The binder covered an arginine-rich patch of strands and loops on a YlxR domain-containing protein from an Actinomycetes bacterium. Every structure and outcome described here was computed, and none was measured.

Target sequence: MPIPIRSCIACRKRENYSELLRVVRVGNQVLPDEDHRKFGRGAWLHRNCFDLAKERRSFQRAFRTDESLSMEPLEKFLNN

Starting nanobody, numbered sequentially rather than by an antibody scheme: QVQLVESGGGLVQAGASLRLSCAASGSTSGIDIEEAGWYRQAPGKQRELVAAIDTDTGIANYADSVKGRFTISRDRAKNMVYLQMNSLKPEDTAVYYCNFDFDLDGRDYDSWGQGTQVTVSS

Predicted starting complex, target first:
Amino acid sequence: MPIPIRSCIACRKRENYSELLRVVRVGNQVLPDEDHRKFGRGAWLHRNCFDLAKERRSFQRAFRTDESLSMEPLEKFLNN
Amino acid sequence: QVQLVESGGGLVQAGASLRLSCAASGSTSGIDIEEAGWYRQAPGKQRELVAAIDTDTGIANYADSVKGRFTISRDRAKNMVYLQMNSLKPEDTAVYYCNFDFDLDGRDYDSWGQGTQVTVSS
């Protein structure tokens, strides 16, 4: 099986998807999705690009929304 | 430049099945479709995601209201995405839209179709 290539939403580098974390939007929250099975359209992020993604509003751009999004669930996951 | 065309809608009775198709047309050369989704919009309601699929891996996810009844699938060679809808209910009545996320020359794009009507009568 060819390995999918995806872009990190923050730094825009294209990587083997195994190097990235899938995240989904649920309501106004951004959730991590390690097994790629959470309901929603996905975005992809290097684990170490979380602060860059916040700085660049990468989550809002990826989910095509001007609404405020809570990254608290994702932040807790990444700091665990 | 990329146009999506949904087909397969119609008027059916509750309990019936329908298979929706979504085809990409236009300038599809060099396009890498990464994910696709089916959405629906009933009159007076917001458009809602029904199912999504990673077109590379085939991993799919579904809204709770359709789990076990609907199946999203793809044919990568033909740039086609399908929604098999079984055990249809009147609550499934909506216009169904497909959406593709794709990469072209390292940039992310998406595209929408015009929709196909599904009407389920009791």

Acidic side chains from all three CDRs faced the target's Arg6, Arg12, Arg14, Arg22, Arg41 and Arg64, while framework residues lay against the loop around its Phe39. Each step made a substitution in the best design so far and was judged against that design.

The first step, Y109D in CDR3, sent computed binding sharply down. The binder's Tyr109 had only grazed target Arg64, yet with aspartate the nanobody could not be placed reliably. So marginal a contact did not explain the loss.

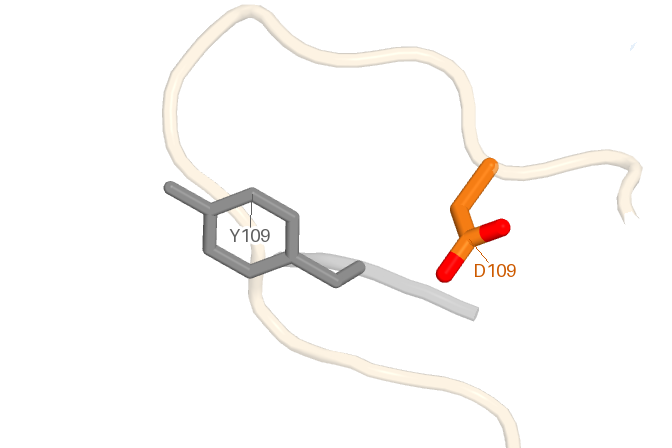
Y109D laid onto the earlier pose, with the old side chain gray and the new one orange; target residues, blue in these close-ups, are too distant to appear here. In every panel, a dashed line is a polar contact in that particular model; only those that persist from model to model count as bonds in the text.

F102Y, also in CDR3, was predicted to be advantageous and was carried forward. Neither ring made lasting contact with the target, so the interface offered no direct explanation for the benefit of the added hydroxyl.

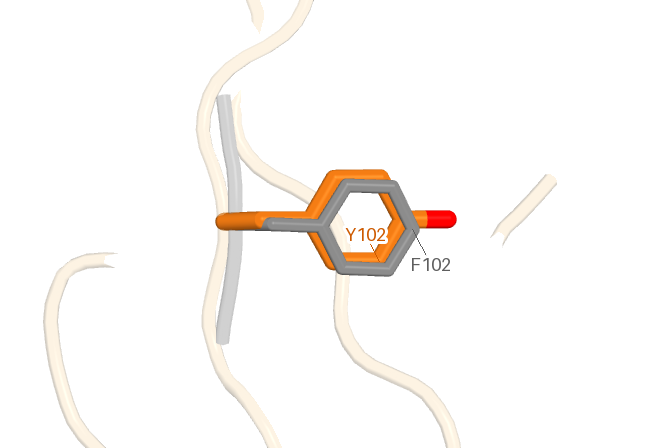
F102Y, with no target residue near enough to draw.

With A36Y in CDR1, predicted affinity was much lower. Both alanine and tyrosine merely brushed target Arg41, but the binder's Asp32 and Glu34 lost their salt bridges to target Arg14. Glu34 traded its backbone hydrogen bond with target Arg6 for a salt bridge, and binder Arg107 approached the like-charged Arg41. The bulky ring probably displaced its neighbors.

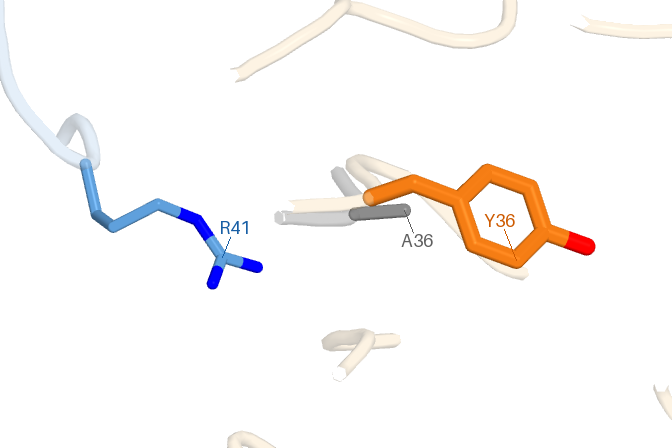
A36Y beside target Arg41.

E34W was expected to reduce affinity greatly. This CDR1 glutamate had rested against target Arg6, formed a backbone hydrogen bond with it and paired with target Arg14. Tryptophan, large and uncharged, could not supply that salt bridge, and no dependable binding mode emerged.

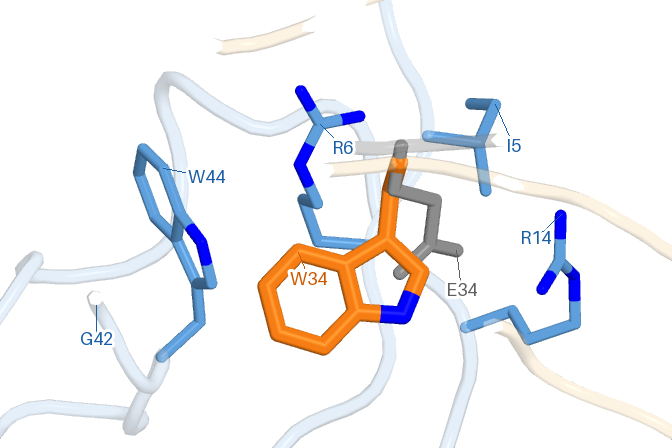
E34W among target Ile5, Arg6, Arg14, Gly42 and Trp44.

For D103Y in CDR3, the predicted effect was positive, and the variant became the best design so far. Tyrosine gave up the aspartate's salt bridge to target Arg14 but still lay against that residue. Binder Asp108 gained a salt bridge to Arg14 and a hydrogen bond to target Ser7, while binder Asp110 replaced Glu35 as a partner of target Arg41. Aromatic rings pair well with arginine, so the tyrosine may have supported Arg14 while another acid met its charge.

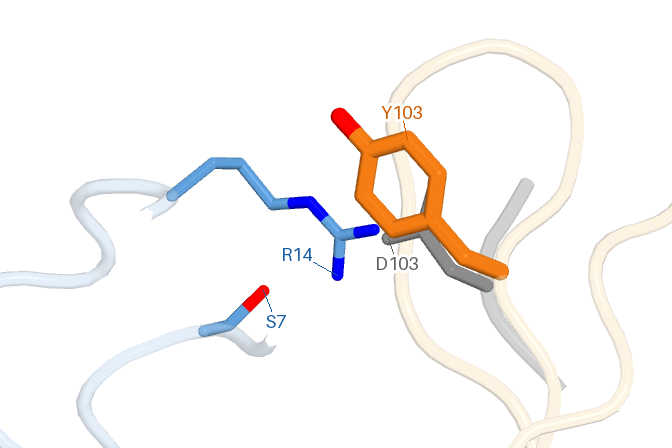
D103Y with target Ser7 and Arg14.

Computed binding fell steeply with D108G. Glycine removed the CDR3 carboxylate that had linked target Ser7, Arg12 and Arg14, and the modelled placement became uncertain. Lost charge pairing and a more flexible loop could both have contributed.

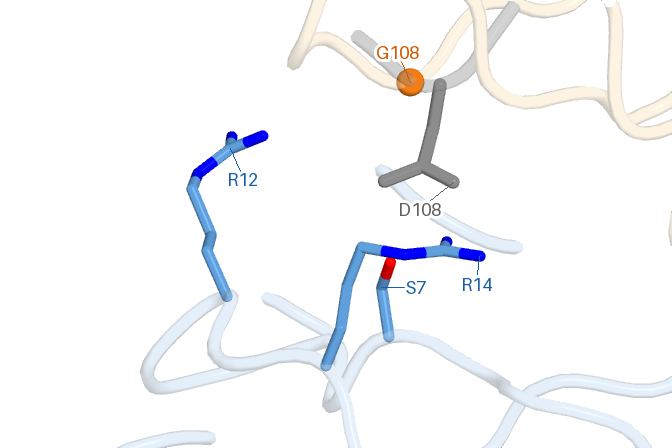
D108G near target Ser7, Arg12 and Arg14.

N61D in CDR2 was predicted to be severely damaging. The asparagine had nestled against target Lys38 and Phe39 and hydrogen-bonded to the backbone of Gly40. Aspartate kept no stable contact, and the nanobody sat differently. An amide can donate a hydrogen bond whereas a carboxylate cannot, which may have mattered more here than the target's positive charge.

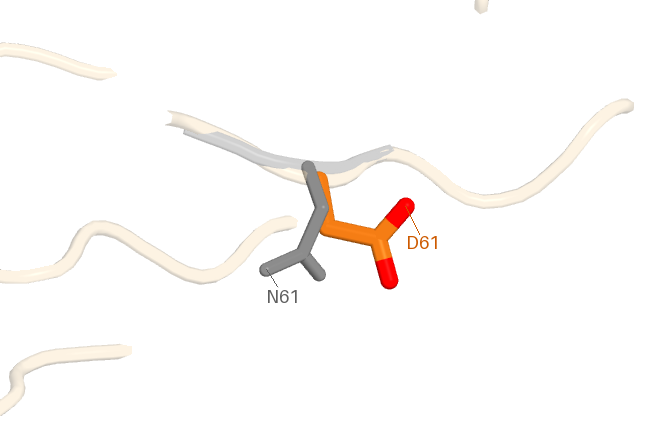
N61D, with the old binder laid onto the new pose and no target residue within drawing range.

Predicted affinity was far lower after D32F in CDR1. A salt bridge to target Arg14 gave way to glancing contacts with target Ile5, Arg6 and Arg14. Although binder Glu35 and Tyr39 regained their bonds to target Arg41, the ring apparently found too little surface to make up for the missing charge.

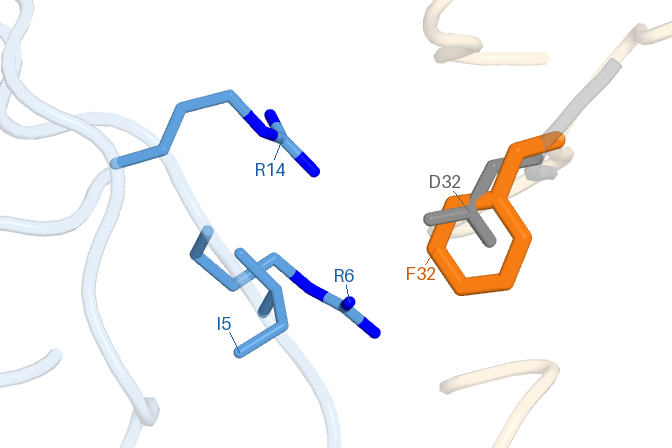
D32F facing target Ile5, Arg6 and Arg14.

Y103L had a negative predicted effect, so tyrosine stayed. Leucine also leaned on target Arg14, but binder Asp32 and Asp108 lost their salt bridges to it, and Asp108 let go of target Ser7. Since tyrosine also outperformed aspartate, its flat, polar-tipped ring seemed better at organizing this cluster than either charge or greasy bulk alone.

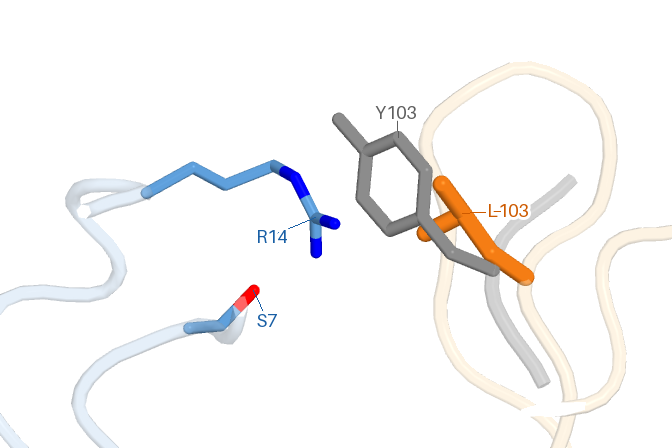
Y103L with target Ser7 and Arg14.

D101F in CDR3 drove computed binding a long way down. The aspartate had formed a salt bridge with target Arg41, whereas phenylalanine settled against target Arg6 and Trp44 in a different binding orientation. This suggested that the acid had helped fix the original arrangement.

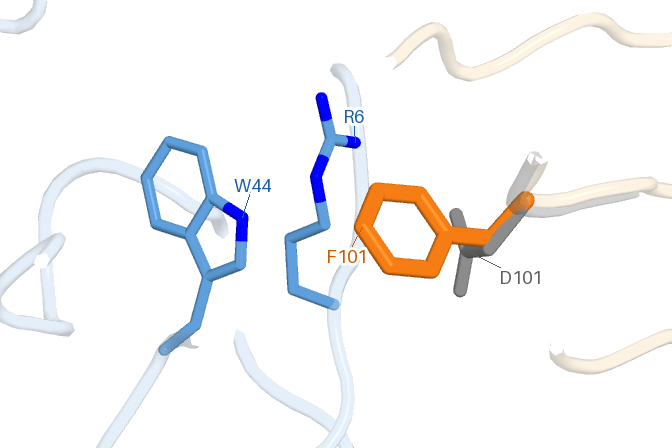
D101F with target Arg6 and Trp44, the old binder laid onto the new pose.

D56Y in CDR2 was expected to lower affinity substantially. Tyrosine retained the aspartate's contact with target Pro4 and reached Pro2, but forfeited the salt bridge to target Arg6. Binder Ile59 also parted from target His36. The extra proline contact appeared a poor exchange for the charge pair.

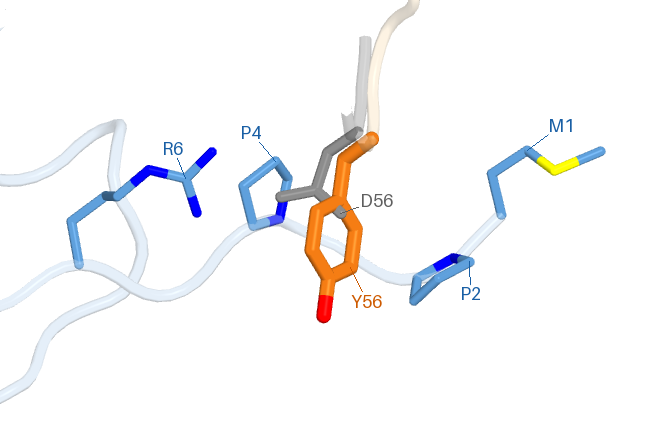
D56Y beside target Met1, Pro2, Pro4 and Arg6.

The predicted effect of E34R was strongly negative. In place of the glutamate that had engaged target Arg6 and Arg14, it put a positive charge, and the complex had no reliable arrangement. Repulsion was plausible, but the tryptophan result suggested that losing the acid was itself costly.

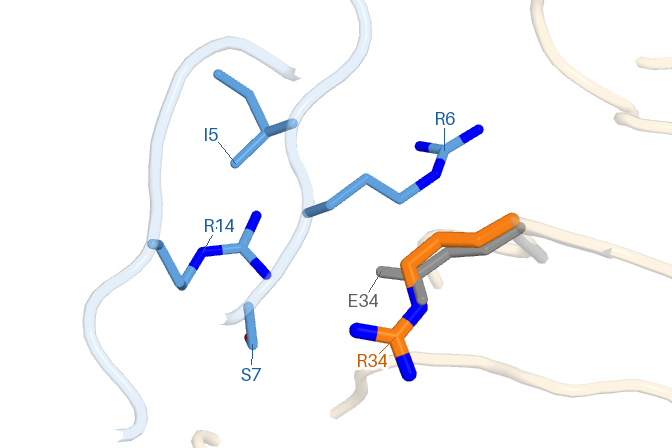
E34R among target Ile5, Arg6, Ser7 and Arg14.

Y109E raised computed binding and was kept. The tyrosine's faint contact with target Arg64 vanished, and glutamate made no persistent contact of its own. Binder Glu35 and Tyr39 re-engaged target Arg41 as Asp110 released it. Charge alone could not account for the gain, given the result with aspartate. Side-chain length may have mattered, as may the tyrosines now at binder positions 102 and 103.

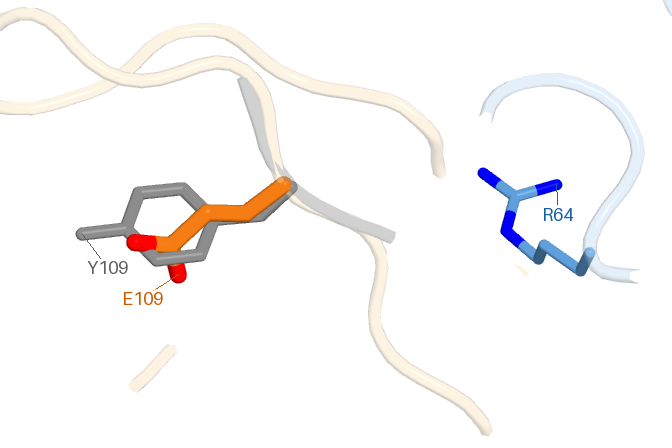
Y109E near target Arg64.

D101E was predicted to be highly damaging. The aspartate now bridged target Arg41 and Arg64, and lengthening it by a methylene left the binding mode unresolved despite the unchanged charge. Together with the phenylalanine result, this pointed to a need for both an acid and a short reach.

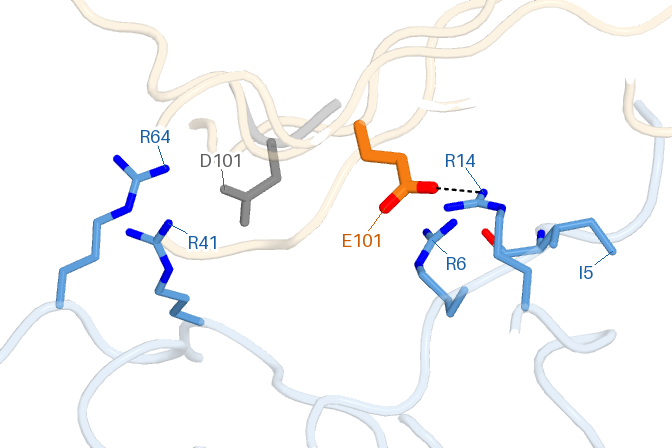
D101E with target Ile5, Arg6, Arg14, Arg41 and Arg64.

Predicted affinity was lower with N99F in CDR3. A hydrogen bond to target Arg41 became a packing contact. The binder's Glu35, Tyr39 and Leu49 also lost interactions with that arginine, although Asp110 gained one. The ring probably crowded a site suited to small polar groups.

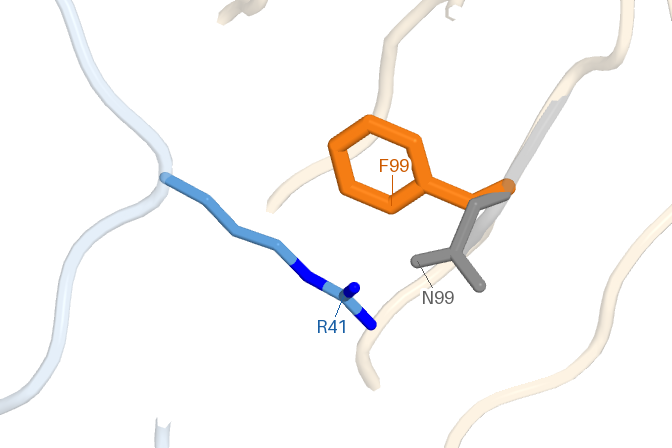
N99F against target Arg41.

D56K was expected to reduce affinity. Lysine still touched target Pro4 but could not form the salt bridge to target Arg6. Both replacements at this position kept the proline contact and lost the charge pair, implicating the carboxylate as the useful feature.

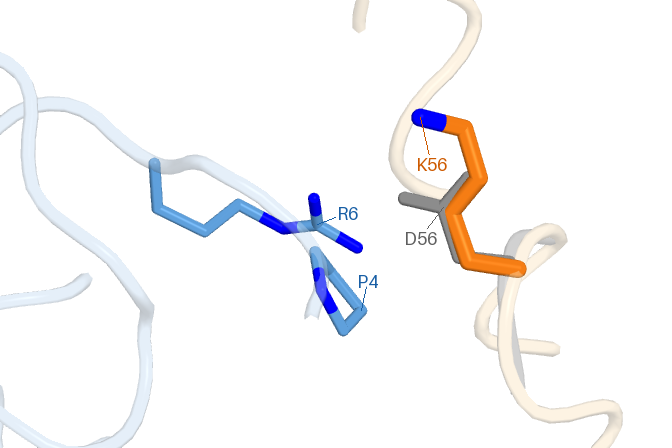
D56K beside target Pro4 and Arg6.

The best design overall carried F102Y+D103Y+Y109E, all in CDR3. Its predicted affinity was much higher than that of the starting nanobody, and its interface was modelled with confidence.

Final sequence: QVQLVESGGGLVQAGASLRLSCAASGSTSGIDIEEAGWYRQAPGKQRELVAAIDTDTGIANYADSVKGRFTISRDRAKNMVYLQMNSLKPEDTAVYYCNFDYYLDGRDEDSWGQGTQVTVSS

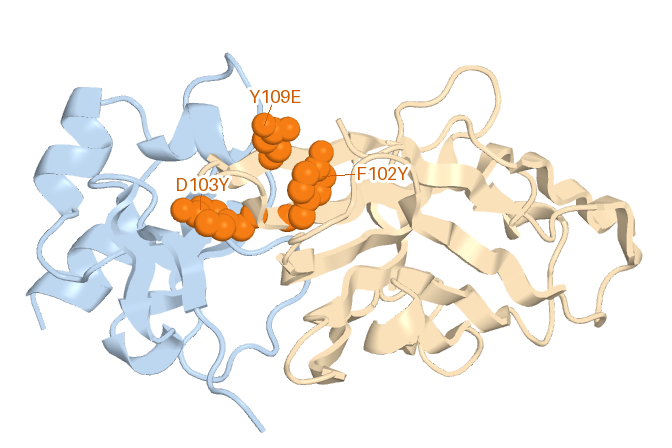
The whole final complex, with the target pale blue, the binder pale orange and the side chains that differ from the start as orange spheres.

For this target, the predictions favored precisely placed acids: binder Asp32 and Glu34 at target Arg14, Asp56 at Arg6, Asp108 between Arg12 and Arg14, and a short Asp101 between Arg41 and Arg64. The binder's Glu35, Asp54 and Asp110 also formed salt bridges but were never substituted. Neutral amides were preferred at binder Asn61, against the target's Lys38 to Gly40 loop, and at Asn99, against target Arg41. Tyrosine suited binder position 103, beside target Arg14, while binder Tyr102 and Glu109 helped without steady contacts.

The predictions argued against bulk at binder positions 36 and 99, positive charge facing the target's arginines, and trading acids for rings, with position 103 the exception. They also disfavored adding or reshaping acids indiscriminately: even on so basic a surface, a carboxylate appeared to need the right position and length.